Client: The target is an ASCH domain-containing protein from Treponema sp.

Target sequence: MTSDEYWQKFLKETGKDPGLKYHGEFQFGLGEEHDKSLSSLVLSGAKTAVTSSLYAFQIDMESVPKKGNYYILTDDKDSPLCVIHEINVTIMAFKDVTWEYARKEGEDQNIEQWRENHIEFFKDEAELMGYDFSEDMPVVFEEFEVVYK

Starting minibinder: KYFAPLRFFRDLSPKERQIRKELKKLLKEKGYLSRRSGGGPLYSREEIKEIAEELYKELRKDFPDLIDSDSESEERSKRIVYRFVFYALFFPPR

A model of the two together, with the target as the first chain:
């Protein structure tokens, strides 16, 4: 089933406006094991947020998601897994992410572990993409929910 | 414990989807994805860069139609390959 067909099924089954559009598709990485783990966290409701570098959006010339946007999460074969609805999007400094935010990502046990993992990730991403990581770096905090499986 | 930003894999073009497919195949064939770690990253930052460069060269050689020849498109293709390889190897299983 294509994403467009899946979207139409979602609209019909949930009684949404037939003219409503989704804003894109998402996929986790290339590794089967960890990609499936992240998808499972989203599908179970354990992961309802993600934190990204604002600089990465700017370098890729991609629009930051907005509250109310819809996305389709797909697997590594481009098959639809669920519809994601953006509940809120917050831009804040990396240093300002508290446990109240970070716990929603469903991946870490405490703010210290969350910070360690994200500092390591952002430093490597920064080198690959050509931006600079700092504690003041603006991050995009997306909160979302699964509204259809 | 790791994450992958959702927006980095949004609205991939047909060529970008094929690059992802061929990279996944190459990573598996070369044994990079079958390795397991008890924690932390499997590969150093330098190792990931070396693997990404190797795979980029192989794609350019074996699948030239996926890599446009103009300088802006080539640099974008390199960045996409490095990003896919980075996310595949930096985030070991939970």
């Amino acid at each position: 089933m294509t994403s467009d067909e899946y979207w139409q099924k979602f609209l019909k089954e949930t009684g949404k406006d037939p003219g409503l559009k989704y804003h894109g598709e998402f996929q986790f990485g290339l590794g089967e094991e960890h990609d499936k783990s992240l998808s499972s966290l989203v599908l179970s409701g354990a992961k309802t947020a993600v934190t990204s570098s604002l600089y990465a959006f700017q370098i890729d010339m991609e629009s930051v998601p907005k509250k109310g946007n819809y996305y389709i999460l797909t697997d590594d074969k481009d098959s639809p897994l669920c519809v994601i609805h953006e509940i809120n999007v917050t831009i804040m400094a990396f240093k300002d992410v508290t446990w109240e935010y970070a716990r929603k990502e469903g991946e870490d046990q405490n703010i210290e572990q969350w910070r360690e993992n994200h500092i390591e990730f952002f430093k490597d991403e920064a080198e690959l993409m050509g931006y600079d990581f700092s504690e003041d770096m603006p991050v995009v905090f997306e909160e979302f929910e699964v509204v259809y499986k | 414990k790791y994450f992958a930003p959702l927006r980095f894999f949004r609205d991939l073009s047909p060529k970008e989807r094929q690059i992802r497919k061929e990279l996944k195949k190459l990573l598996k064939e070369k044994g990079y994805l079958s390795r397991r770690s008890g924690g932390g990253p499997l590969y150093s930052r330098e190792e990931i860069k070396e693997i990404a460069e190797e795979l980029y060269k192989e794609l350019r050689k074996d699948f030239p139609d996926l890599i446009d020849s103009d300088s802006e498109s080539e640099e974008r293709s390199k960045r996409i390959v490095y990003r896919f390889v980075f996310y595949a190897l930096f985030f070991p299983p939970r």

Consultant: All structures and binding outcomes here come from computation, not measurement.

Client: The first mutant is L6V. The binder's L6 sits in a loop against the target's F26, F28, V50 and F144. What happens?

Consultant: Computed binding is about the same, so the starting sequence remains the working design. V6 keeps target F28 and meets L38. A smaller hydrophobic side chain apparently serves this greasy patch too.

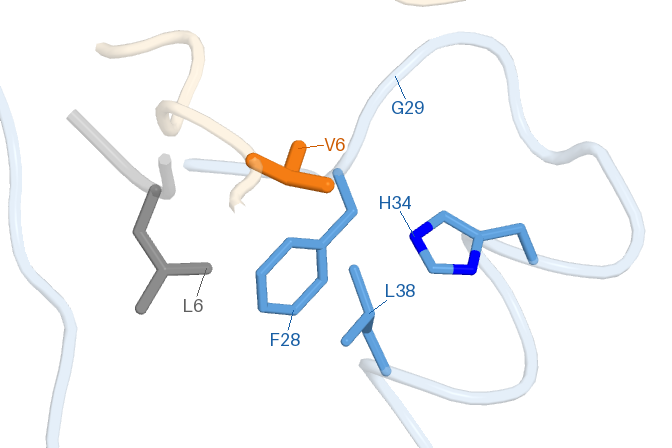
L6V near target F28 and L38, with the old side chain gray, the new one orange and target residues blue. These views use one predicted model apiece and draw its polar contacts as dashes; only those that persist from model to model count as bonds in the text.

Client: What about K1R with R83S? The binder's K1 hydrogen-bonds to target E107 and N117, while R83, in helix 3, forms a salt bridge with target D60 and touches M129.

Consultant: The model sees little difference. R1 only grazes target E107 and D108, and S83 just brushes L128, suggesting that the original contacts are dispensable.

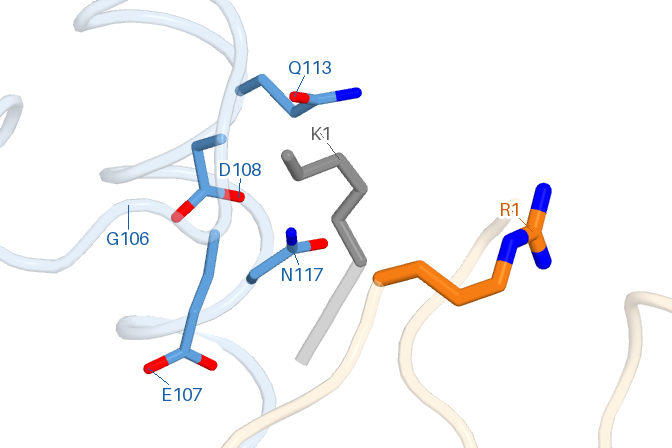
K1R near target E107, D108 and N117.

Client: And L33W, at a binder loop position with no lasting target contact?

Consultant: It performs about equally in silico. The large ring lies against target L30, G31 and E32 and hydrogen-bonds to E32, but those additions bring no clear benefit.

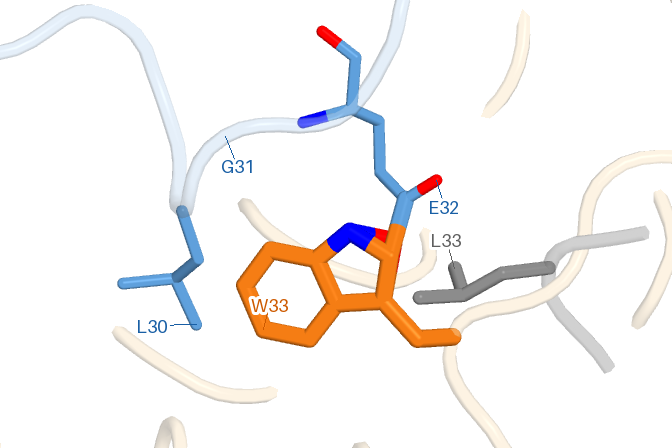
L33W beside target L30, G31 and E32.

Client: F84R replaces a ring in the binder's helix 3 that rests on target L30.

Consultant: Predicted binding holds level. R84 finds no stable partner, and salt bridges elsewhere rearrange. The ring's contact with L30 seems to contribute little.

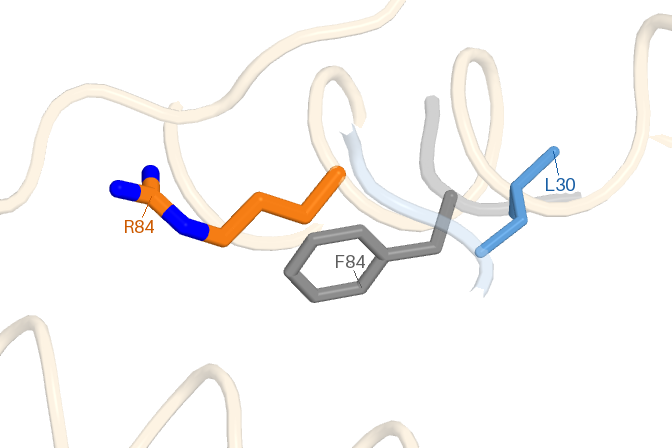
F84R near target L30.

Client: Next is F9Y with R83K. The binder's loop residue F9 lies on target Q27 and G29, and R83 contacts target D60 and M129.

Consultant: There is no real predicted change. Y9 only skims target E25, F26 and E62, while K83 preserves the positive charge and the bridge to D60.

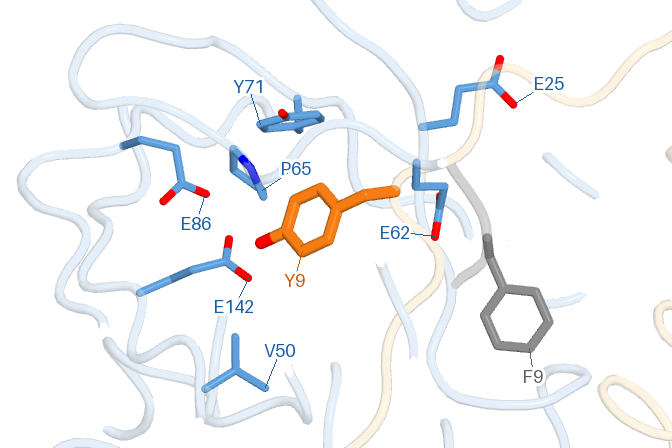
F9Y with target E25, E62 and Y71.

Client: How does F90M fare? The binder's F90, in the loop after helix 3, leans on target E120, F121 and D124.

Consultant: It is about as likely to bind, by the model. M90 makes only glancing contact with target D124, so the ring appears optional.

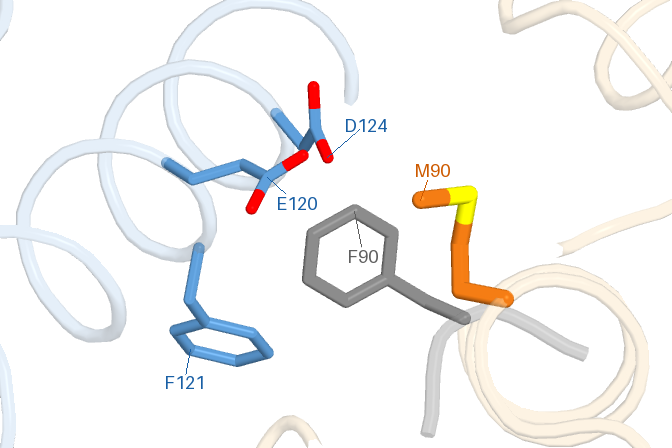
F90M near target E120, F121 and D124.

Client: What about D11R? The binder's loop residue D11 lightly touches target H23, G24 and E25.

Consultant: That is a predicted loss. The model cannot place this mutant reliably, so there are no contacts to explain it. Arginine's charge should suit target E25, but perhaps it is too bulky beside that stretch of backbone.

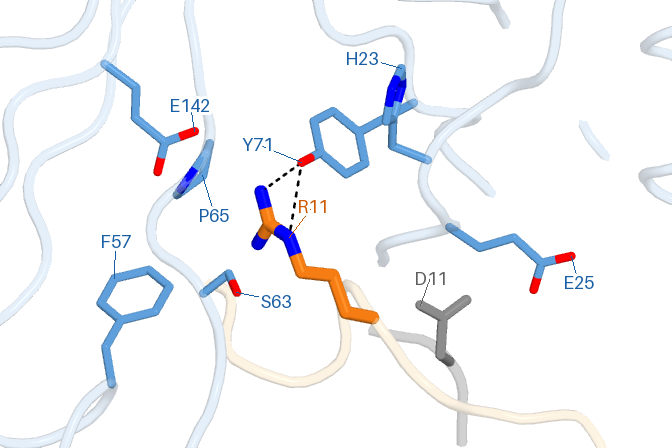
D11R with target H23, E25 and Y71.

Client: F3M changes a binder loop residue that sits against target H118 and F121.

Consultant: Computed binding hardly moves. M3 lies against target E107 instead, hinting that this end of the binder can settle in different ways.

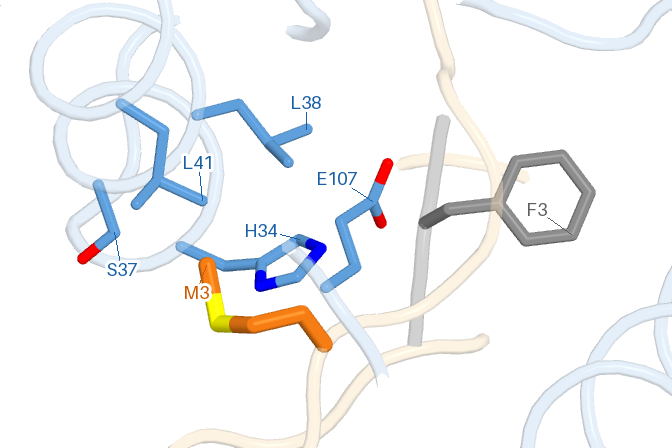
F3M with target H34, L38 and E107.

Client: And K1Q with K28E? The binder's K1 bonds to target E107 and N117, while K28, in helix 1, has no consistent partner.

Consultant: Neither a gain nor a loss is predicted. Both new residues lack stable target contacts, which again suggests that K1's bonds matter little.

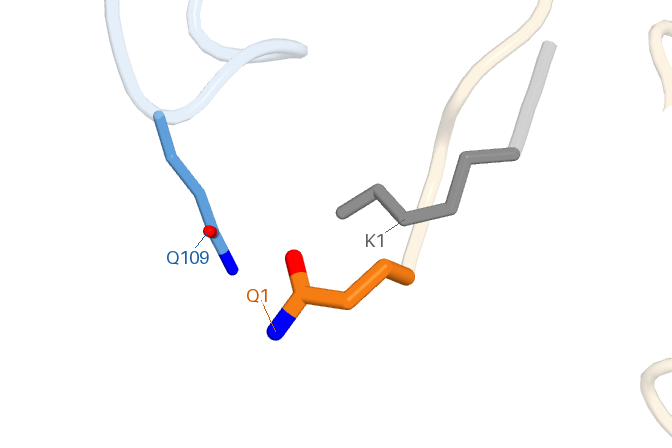
K1Q near target Q109.

Client: What does F3K do, putting a charge where the binder's ring meets target H118 and F121?

Consultant: It roughly matches the working design in silico. K3 scarcely reaches target N117. With methionine also tolerated, the ring looks unnecessary in this design.

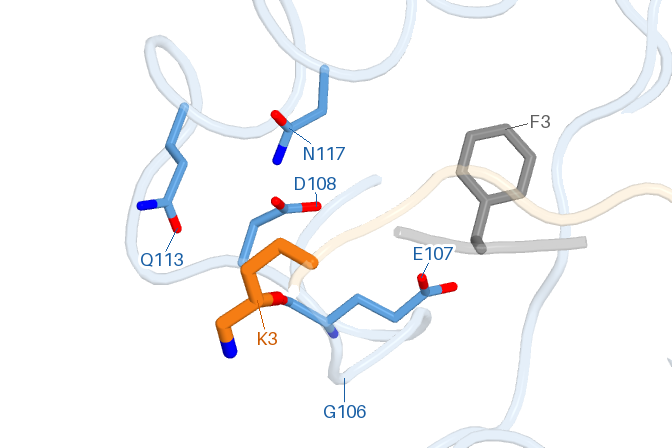
F3K near target E107 and N117.

Client: Now K1R with R83E. The binder's K1 still bonds to target E107 and N117, and R83 contacts target D60 and M129.

Consultant: This mutant is less likely to bind, by the model, and its position on the target is uncertain. K1R is tolerated alongside R83S, so suspicion falls on R83E. Serine and lysine both seem acceptable there, whereas glutamate may be repelled by target D60.

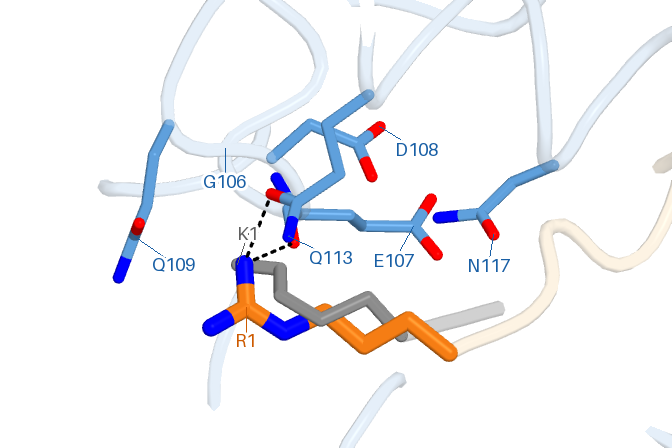
K1R with target E107, D108 and N117.

Client: What about R17E? R17, in the binder's helix 1, forms a salt bridge with target E25.

Consultant: It underperforms in silico, with no dependable bound arrangement. Reversing the charge probably turns attraction into repulsion near target E25 and D78. The working design is still the starting sequence.

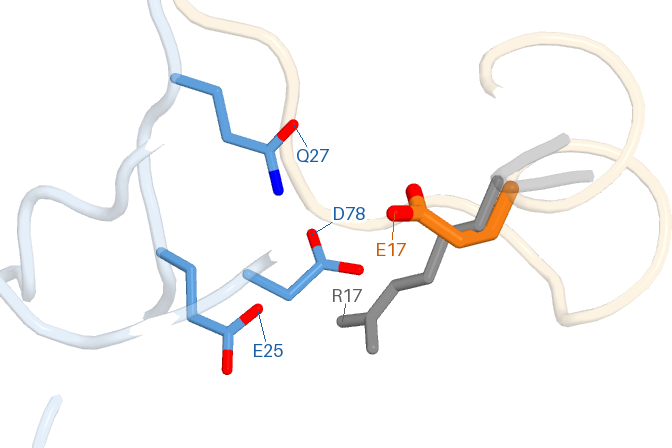
R17E near target E25, Q27 and D78.

Client: Then F8P, at a binder loop residue with no lasting hold on the target.

Consultant: Computed binding goes up sharply, and this becomes the working design. P8 nestles against target F26 and F28. The binder's L6 adds target L38 and F121, and its R10 gains a salt bridge to target E62, though its R83 and Y87 lose contacts with M129 and E125 respectively. Proline restricts the backbone, so it plausibly holds the loop in a shape that fits while offering a compact nonpolar surface to the aromatic rings.

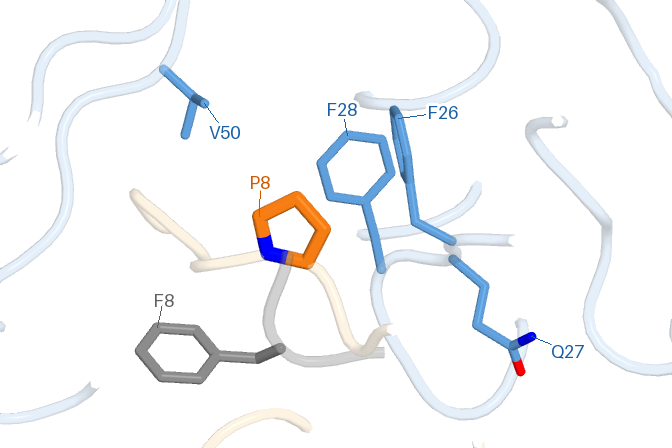
F8P beside target F26, F28 and V50.

Client: On that background, what about F9I with R17K? The binder's F9 makes a backbone hydrogen bond with target Q27 and touches F28 and G29. Its R17 bridges to target E25 and D78.

Consultant: The pair is predicted to bind more tightly, and both mutations join the working design. I9 keeps the backbone bond and lies against target Q27. K17 keeps the bridge to E25 and still touches D78. The binder's P8 also reaches target V50. Isoleucine may favor an extended backbone while lysine conserves the charge, but neither can be credited separately.

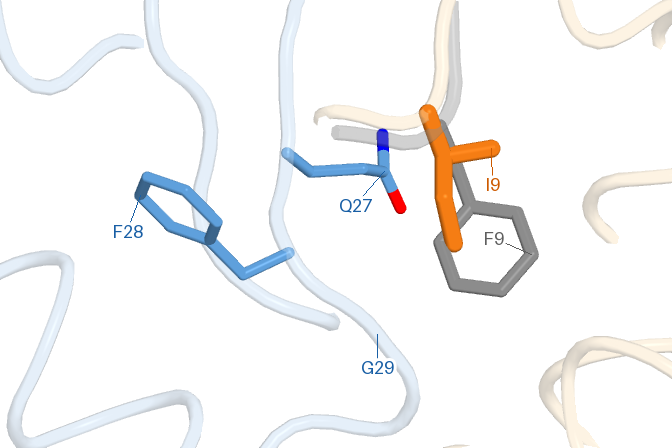
F9I beside target Q27, F28 and G29.

Client: And D11N? The binder's D11 is still only in light contact with target H23, G24 and E25.

Consultant: It outperforms the working design in silico and is carried forward. N11 hydrogen-bonds to the backbone of target H23 and E25, and its own backbone pairs with that of E25. Asparagine keeps aspartate's size, drops the negative charge and can donate hydrogen bonds. Given the arginine result, a short neutral group seems to suit this spot.

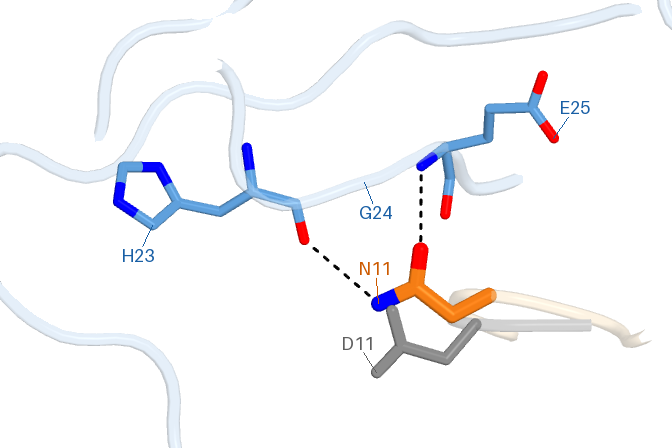
D11N beside target H23, G24 and E25.

Client: Which design is best overall?

Consultant: The one combining F8P, F9I, R17K and D11N. It is predicted to bind far more tightly than the start, with a confidently modelled interface.

Final sequence: KYFAPLRPIRNLSPKEKQIRKELKKLLKEKGYLSRRSGGGPLYSREEIKEIAEELYKELRKDFPDLIDSDSESEERSKRIVYRFVFYALFFPPR

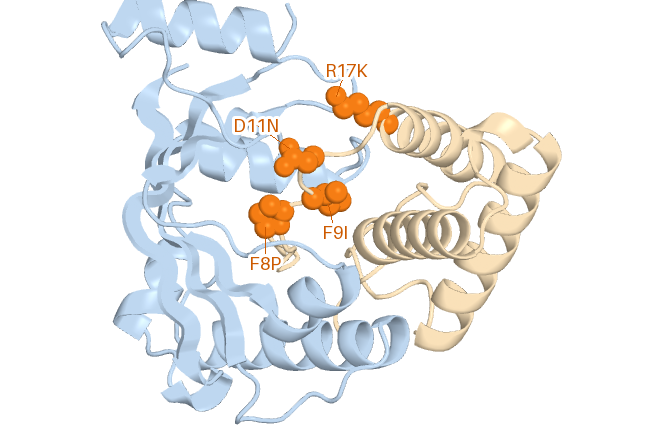
The final complex, with the target pale blue, the binder pale orange and side chains that differ from the start as orange spheres.

Client: So what does this target want from a binder?

Consultant: The predictions favor a well-shaped loop along target residues 23 to 28. In the binder, that means a hydrophobic side chain at 6, proline at 8 against target F26, F28 and V50, backbone pairing from 9 to target Q27, and a short neutral hydrogen-bond donor at 11.

Around that loop, the modelled interface sets positive binder residues against target acids: R7 with D60 and E62, R10 with E62 and E142, K17 with E25, R20 with D78, and R45 and K49 with E127. The binder's F86 and Y87 cover target F121. Of these positions, only 17 is probed by a mutation.

Binder positions 1, 3, 33, 84 and 90 look permissive, at least in the starting design. The predictions argue against arginine at 11, a negative charge at 17 and, less certainly, a negative charge at 83.